# A nanobody interface with a MoaD/ThiS family protein

A proline just ahead of the C-terminal Ser-Gly-Gly tail is the landmark of this site on a MoaD/ThiS family protein from Thermoprotei. The binder was a 122-residue nanobody, numbered sequentially rather than by an antibody scheme. All structures and outcomes came from computational prediction, not from experiment.

Target sequence: MTLIKFYGYYREKIGENSIEVRGAYTLQELLEKLKEELKEKKEILFEDGKLKRNILLAVNDDLVSLDNIAEVYISDKDTVSIMPLPSGG

Starting nanobody: DVQLVESGGGSVQAGGSLRLSCAASGRTSSISIMAWFRQAPGKEREFVVAIYVRTGGTSYADSVKGRFTISVDNAKDTVYLQMNSLKPEDTAVYYCAAFAFSSSKYGGRIYWGLGTQVTVSS

Folding the sequences together gives this model.
């Protein structure tokens, strides 16, 4: 199972530190399964079926462009982190 | 190829203040965001604060708002965390993080410091 960790605002709104997801081989597949797990709470992370653009997304310590999630492979040893971007100044 | 060195940790009584520093070296021009995280024994690492180093835009965890202030000195590639009105709940190892974005379509890298201990006794 791949571990998804939430930080800051997302941790508070979702009410979980982390969620485990099975059966995904790409980050895109993982995020689709996460959307299913979150049910009504999916709107905290997703807009128009896609991850909100102000999310920092990482696999372990590698930051991932939201435009590239179908090309990023993951394993059951990976940790995927979902973090908020800081507000504009 | 970014190194982060934290300093300023220590022990203080509740209500006291500490100021943490995080000096970045190496390929620092790619750093867009500097942040502090913390981890107390037996707990998961949690977000404390982040700053866009160029604009000064910030985001604070609710638990530290009004008590903690982040600032950056771009001339020294150093970020500071002023911690006031400290509580025993603030006891943790504090980690500096740098978010370095790549011009490639693959994103970038998170760099972590080794951490500095903060202990707040009642």
């Amino acid at each position: 199972m791949t571990l998804i960790k939430f930080y800051g605002y997302y941790r508070e709104k979702i009410g979980e530190n982390s969620i485990e997801v099975r059966g995904a081989y790409t980050l895109q597949e993982l995020l689709e399964k996460l959307k299913e797990e979150l049910k009504e709470k999916k709107e905290i992370l997703f807009e128009d079926g896609k991850l909100k653009r102000n999310i920092l997304l990482a696999v372990n310590d590698d930051l991932v462009s939201l435009d590239n999630i179908a090309e990023v492979y993951i394993s059951d040893k990976d940790t995927v982190s979902i973090m908020p971007l800081p507000s504009g100044g | 190829d970014v190194q982060l060195v934290e300093s300023g940790g220590g022990s203080v009584q509740a209500g006291g203040s500490l100021r943490l520093s995080c000096a970045a070296s190496g390929r620092t021009s790619s750093i867009s965001i500097m942040a502090w995280f913390r981890q107390a024994p037996g707990k998961e690492r949690e977000f404390v604060v982040a700053i866009y180093v160029r604009t000064g835009g910030t985001s604070y965890a609710d638990s530290v708002k009004g008590r903690f202030t982040i600032s950056v000195d771009n001339a020294k590639d150093t970020v500071y965390l002023q911690m006031n009105s400290l509580k025993p709940e603030d006891t943790a190892v504090y980690y500096c993080a740098a978010f370095a974005f790549s011009s490639s379509k693959y994103g970038g890298r998170i760099y972590w410091g080794l951490g500095t201990q903060v202990t707040v006794s009642s």

In the starting model, binder Ile33 (CDR1), Tyr52 and Ser59 (CDR2) surrounded that proline, target Pro86. CDR3 ran alongside target Asp61 to Leu63, with its Phe99 and Phe101 covering nearby leucines, while framework residues met target Tyr7 and Arg11. Each variant was built from, and compared with, the current lead, initially this design.

## The CDR3 glycines and the surroundings of target Pro86

The pair I51L and G108A was predicted to be strongly deleterious, and the complex could not be modelled reliably. Binder Ile51, in CDR2, had only grazed target Pro86, whereas Gly108, in CDR3, had formed a backbone hydrogen bond with target Leu63. Even a methyl group might crowd that close approach, although I51L could also have contributed.

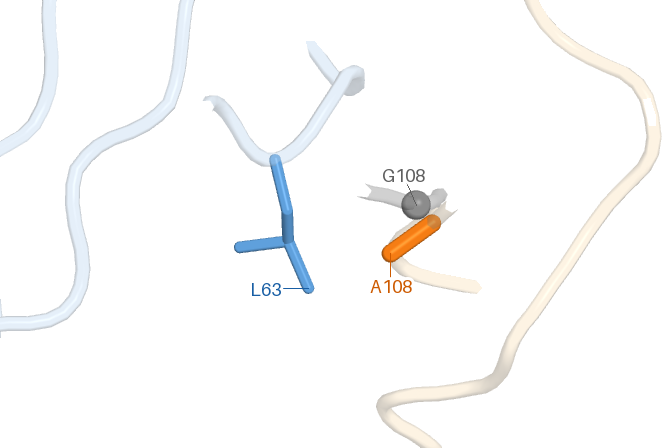
G108A beside target Leu63, with the old side chain gray, the new one orange and target residues blue. Throughout, dashed lines are the polar contacts of just the one model drawn; the discussion ignores those that don't recur across predictions.

For G57T with G108L, the predicted effect was strongly negative, again without a dependable binding geometry. Binder Gly57 had lain loosely against the target tail, from Pro86 to Gly89. A branched side chain at either position may have cost room or backbone flexibility.

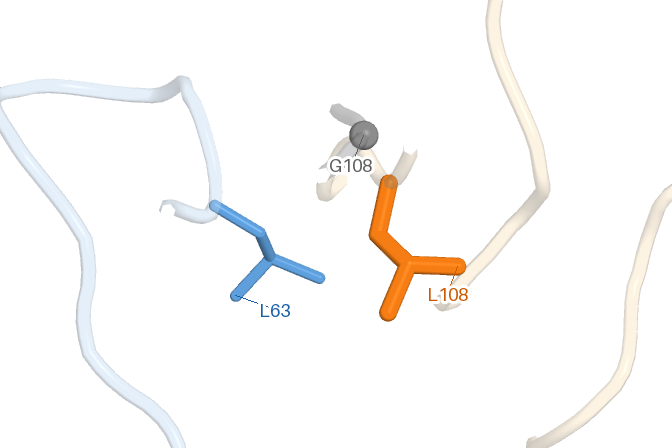
G108L beside target Leu63.

G107N alone was predicted to be neutral and was not retained. Like the glycine, the asparagine only brushed target Leu63, Val64 and Ser65, suggesting that this CDR3 position could accommodate an amide but gained little from it.

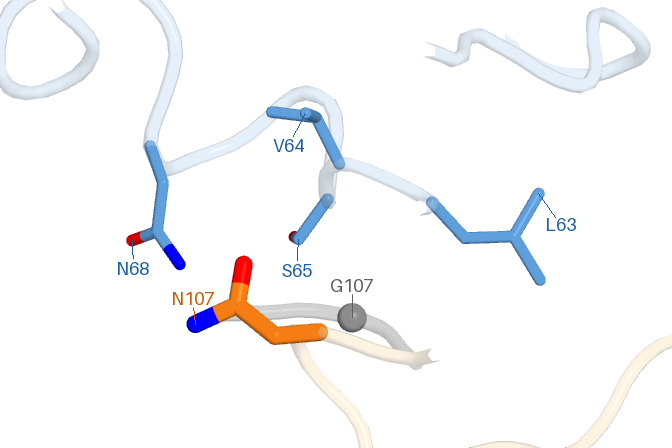
G107N near target Leu63, Val64, Ser65 and Asn68.

Combining I33D and A50V gave a far poorer predicted binder, with no reliable placement on the target. Binder Ile33 had rested against target Pro86, and Ala50 of CDR2 had lightly touched it. Aspartate would put a charge against the nonpolar ring, and valine might crowd it.

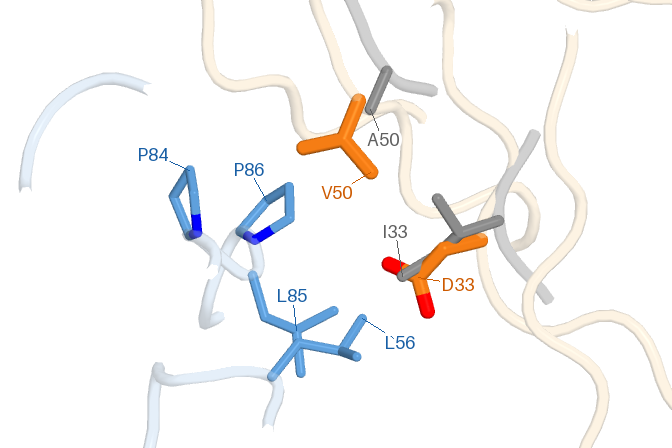
I33D and A50V near target Leu56, Pro84, Leu85 and Pro86.

## The target's acidic loop and its hydrophobic neighbors

Y52I with R109F was predicted to be deleterious. Isoleucine preserved the binder's contact with target Pro86. In CDR3, phenylalanine lay against target Asp61 and Asp62 but could not reproduce the salt bridge from Arg109 to Asp62. Losing that charge pair was a plausible cost, as was losing the ring at 52.

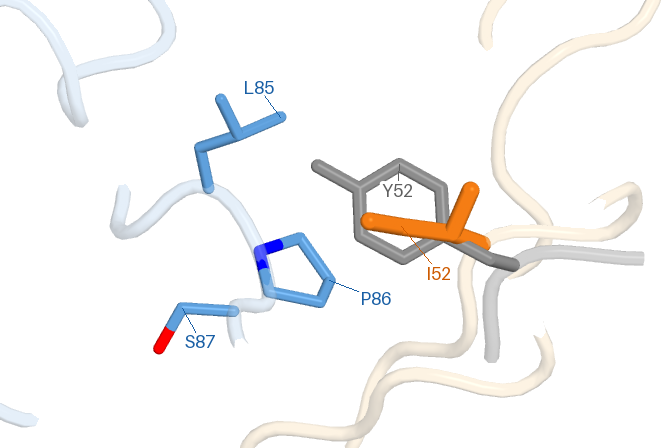
Y52I beside target Leu85, Pro86 and Ser87.

The variant carrying Y52H and I110M was a poorer predicted binder. Histidine only skimmed target Pro86, where tyrosine had packed. Methionine kept the CDR3 backbone hydrogen bond to target Asp61 and the contact with Leu63, trading packing against Asp61 for Ala58 and Met83. Binder Ile33, Phe47 and Ala50 gained contacts along target Pro84 to Pro86, but framework Trp112 lost its hydrogen bond to Asp61. The added packing apparently did not offset the losses.

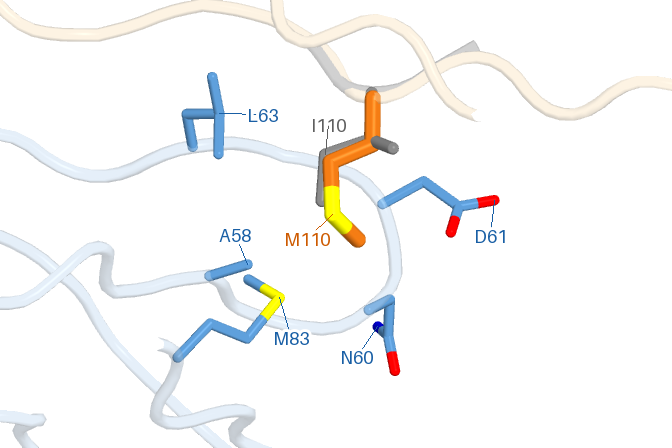
I110M among target Ala58, Asn60, Asp61, Leu63 and Met83.

R109H together with I110Y had a large negative predicted effect and left the binding mode uncertain. Histidine, shorter and mostly uncharged, would be a weak substitute for arginine opposite target Asp62. Tyrosine may also have been too large for the space beside target Asp61 and Leu63.

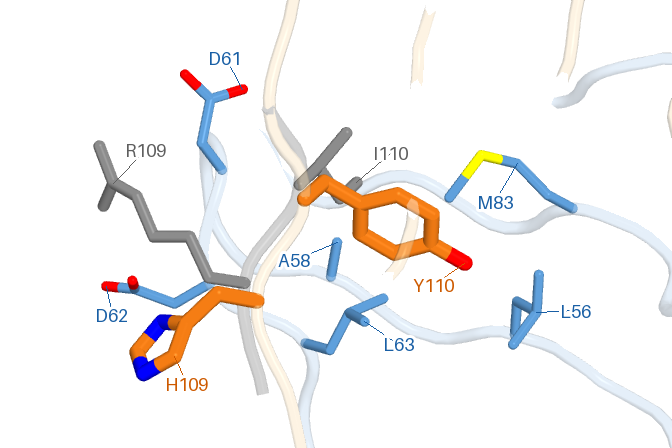
R109H and I110Y, overlaid on the earlier pose, near target Asp61, Asp62 and Leu63.

F99W and Y106W, both in CDR3, were together predicted to be strongly deleterious. Binder Trp99 met the same target residues as phenylalanine had: Leu56, Leu63 and Met83. Trp106 exchanged the tyrosine's packing against target Asn68 for glancing contacts scattered between Leu63 and Val72. The larger rings may have fitted less well, but the contacts did not explain so large a decline.

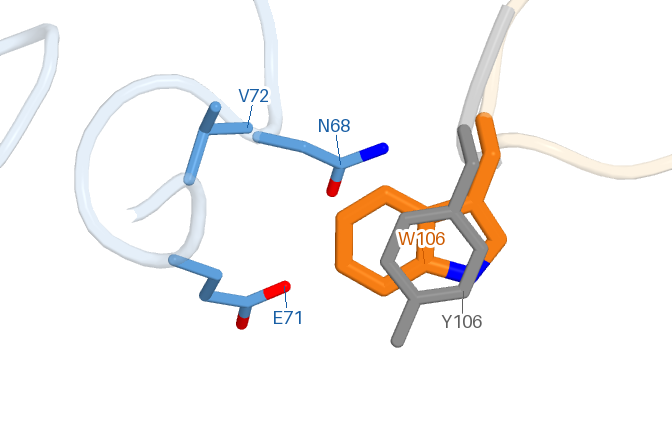
Y106W near target Asn68, Glu71 and Val72.

A50F with G108Y yielded a much poorer predicted binder, for which no trustworthy complex emerged. Aromatic rings replaced small binder residues facing target Pro86 and Leu63. Every variant altering Gly108 so far had fared this way, consistent with a lack of room, though each carried a second replacement.

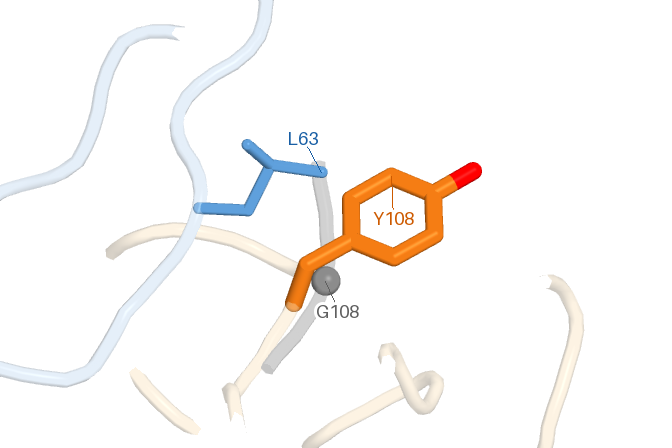
G108Y beside target Leu63.

## CDR2 and the target's C-terminal tail

G56L with Y106G was predicted to be beneficial, and this variant became the current lead. Binder position 56, in CDR2, made no persistent target contact as either residue. Gly106 gave up the packing against target Asn68 and just reached Ser65, while binder Ala50 settled against Pro86. The contacts offered little explanation, and neither replacement could be credited alone.

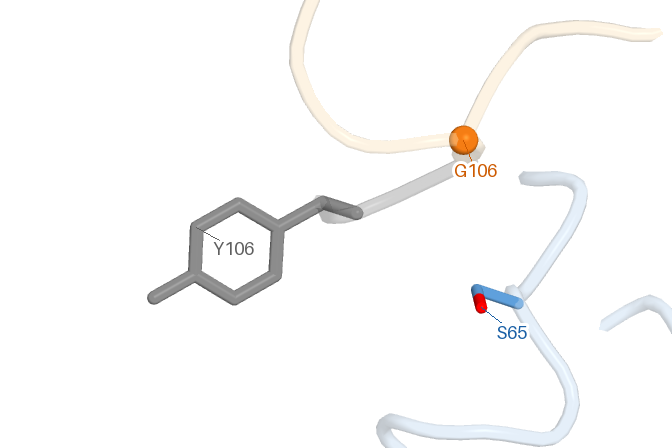
Y106G near target Ser65, with the previous binder overlaid on the new pose.

For Y52W with G106Y, the predicted effect was positive, and both were carried forward. Tyrosine at 52 had packed only against target Pro86; tryptophan also covered Leu85 and Gly89 and hydrogen-bonded to the Pro86 backbone. Binder Thr55 gained a hydrogen bond to the target Gly88 backbone, while Thr58 lost its main-chain pairing with Ser87. The restored Tyr106 only grazed target Val64 and Ser65, making the indole, with its broad face and NH donor, the likelier contributor.

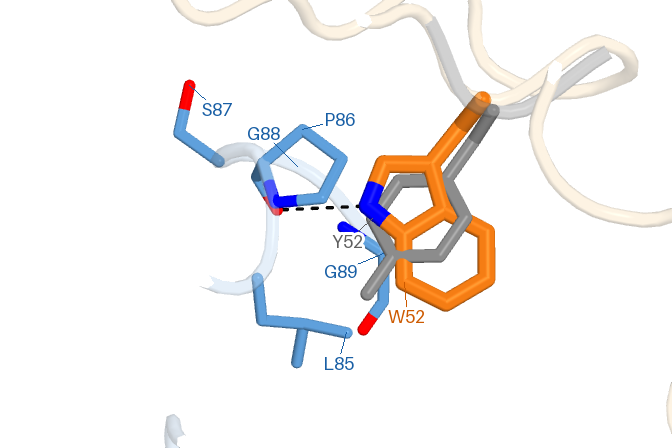
Y52W against the target tail, Leu85 to Gly89.

The combination of W52Y and G107T was predicted to be highly deleterious. Binder Tyr52 lay against target Pro86, Gly88 and Gly89 but lacked the Leu85 contact and the hydrogen bond to Pro86, although Thr58 regained its pairing with Ser87. Thr107 scarcely reached target Leu63. Loss of the indole probably mattered, and a β-branched residue may also have strained CDR3.

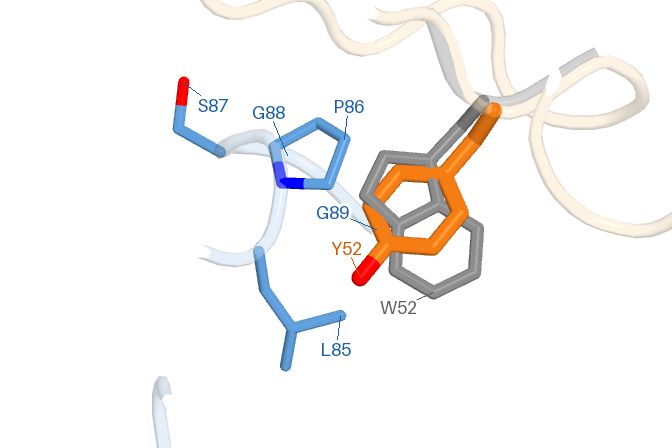
W52Y against the target tail, Leu85 to Gly89.

W52M with G107N made a far poorer predicted binder. Methionine retained only the packing against target Pro86, and binder Thr55 and Thr58 lost their hydrogen bonds to the tail. This outcome came despite new hydrogen bonds from binder Asn107 and Tyr106 to the target Ser65 backbone. Since G107N had been neutral in the starting design, removal of the tryptophan was the more probable cause.

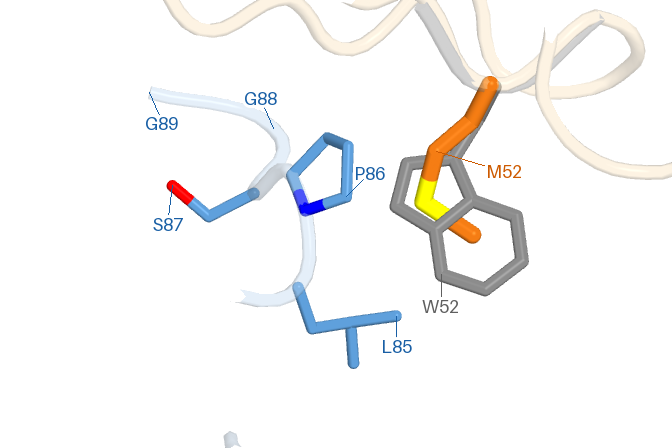
W52M beside target Leu85 to Gly89.

## The CDR3 loop and the flanks of the tail

Y106A was predicted to be neutral, and the current lead kept its tyrosine. That ring had made only light contact with target Val64 and Ser65, and alanine made similarly light contact with Ser65 and Asn68. The aromatic side chain thus appeared dispensable in this background.

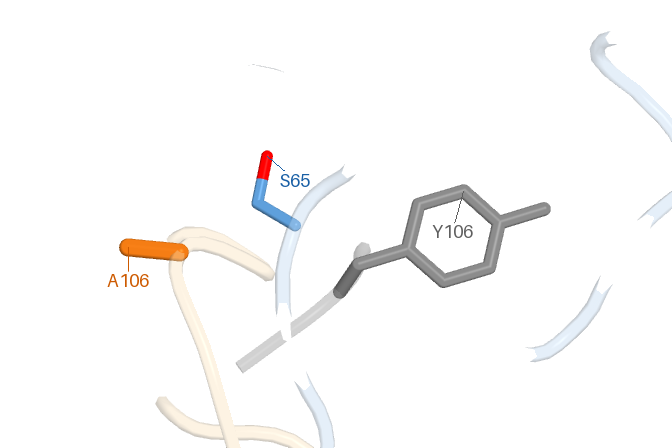
Y106A near target Ser65, with the previous binder overlaid on the new pose.

Y106D with G107L had a strongly negative predicted effect, and the nanobody could not be placed with confidence. Both binder positions had made only marginal contacts around target Ser65, so lost packing was an unlikely explanation. The new charge or the bulky leucine may instead have disturbed the loop next to Gly108.

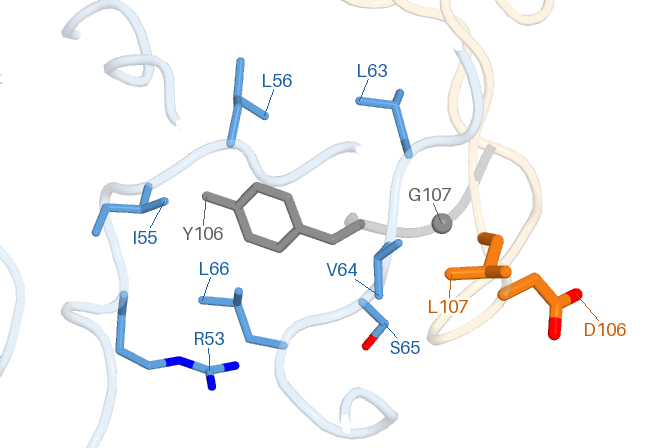
Y106D and G107L, overlaid on the earlier pose, near target Leu63 to Leu66.

G108P with R109G was predicted to be severely deleterious, leaving no well-defined complex. Proline restricts the backbone and lacks an amide hydrogen, so it could disrupt the binder's pairing with target Leu63. Glycine at 109 removed the charge that had engaged target Asp62.

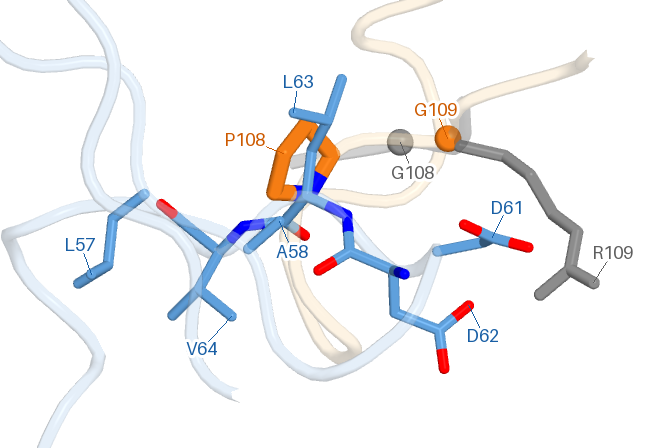
G108P and R109G, overlaid on the earlier pose, near target Asp61 to Val64.

Introducing W52L and T55S produced a poorer predicted binder. Leucine still met target Pro86 but lost the indole's hydrogen bond and its reach to Leu85 and Gly89. Binder Ser55 kept a hydroxyl yet no longer held the target Gly88 backbone, and Thr58 lost its hydrogen bond to Ser87. The tail seemed less well supported without the large ring.

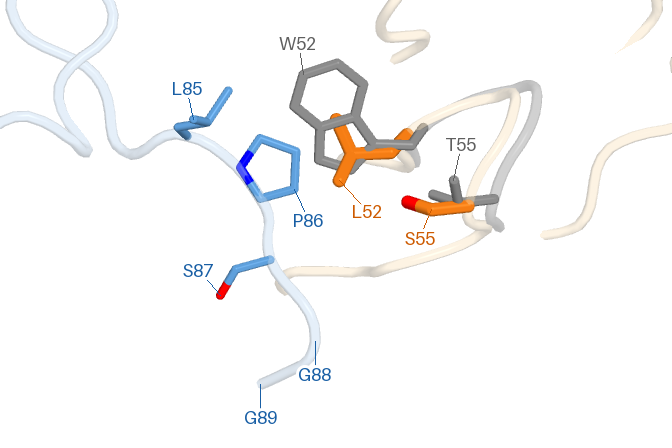
W52L and T55S beside target Leu85 to Gly89.

I33L alone was predicted to be beneficial and was adopted. Binder Leu33 kept the contact with target Pro86 but gave up the one with target Leu56. Binder Trp52 gained a hydrogen bond to the target Ser87 backbone, whereas Thr58 lost its bond to that residue and Phe47 left target Gly8. Moving the side-chain branch outward may have let the tail sit better against the tryptophan.

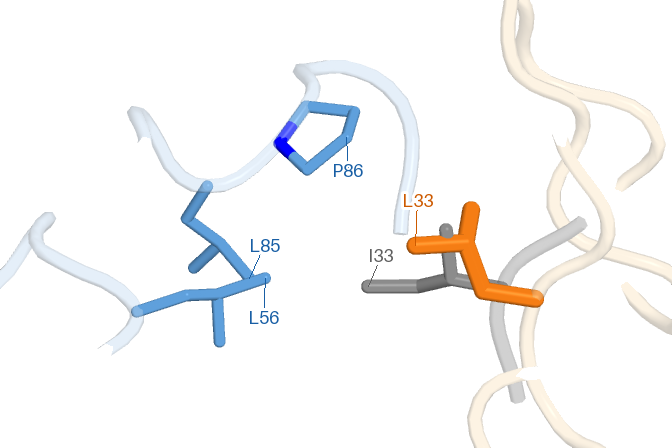
I33L among target Leu56, Leu85 and Pro86.

## The complete interface

This last variant was the best overall. It differed from the start by I33L, Y52W and G56L, and was a far better predicted binder, with a confidently modelled interface.

Final nanobody: DVQLVESGGGSVQAGGSLRLSCAASGRTSSISLMAWFRQAPGKEREFVVAIWVRTLGTSYADSVKGRFTISVDNAKDTVYLQMNSLKPEDTAVYYCAAFAFSSSKYGGRIYWGLGTQVTVSS

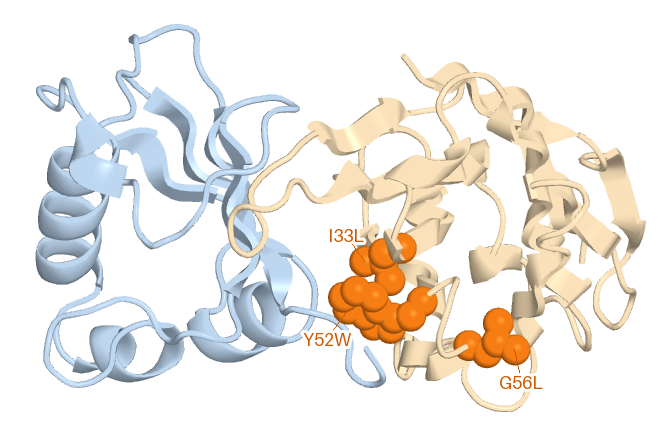
The final complex, with the target pale blue, the binder pale orange and side chains that differ from the start as orange spheres.

The predictions favored a nonpolar cradle for target Pro86, formed by leucine at binder position 33, a small residue at 50 and tryptophan at 52. That indole both covered the tail and hydrogen-bonded to its backbone, assisted by Thr55. Binder Leu56 had no demonstrated role.

In CDR3, they favored Gly108 and Ile110 for backbone pairing with target Leu63 and Asp61, and a positively charged Arg109 opposite Asp62. Binder Phe99 and Phe101 covered the hydrophobic patch around target Leu56 and Leu63. Tyr106 reached target Leu56 and Leu85 in the final model, though alanine had served equally well earlier. Framework contacts, never varied directly, joined binder Phe37 to target Tyr7, Glu44 to Lys5, Arg45 to Arg11 and Trp112 to Asp61.

The predictions disfavored any replacement tried at binder positions 108 and 109, smaller residues in place of Trp52, charge at 33 or 106, and added bulk at 50, 99 or 110, as well as threonine or leucine at 107. These cautions all rested on paired replacements, so the cost of each individual change remained an inference.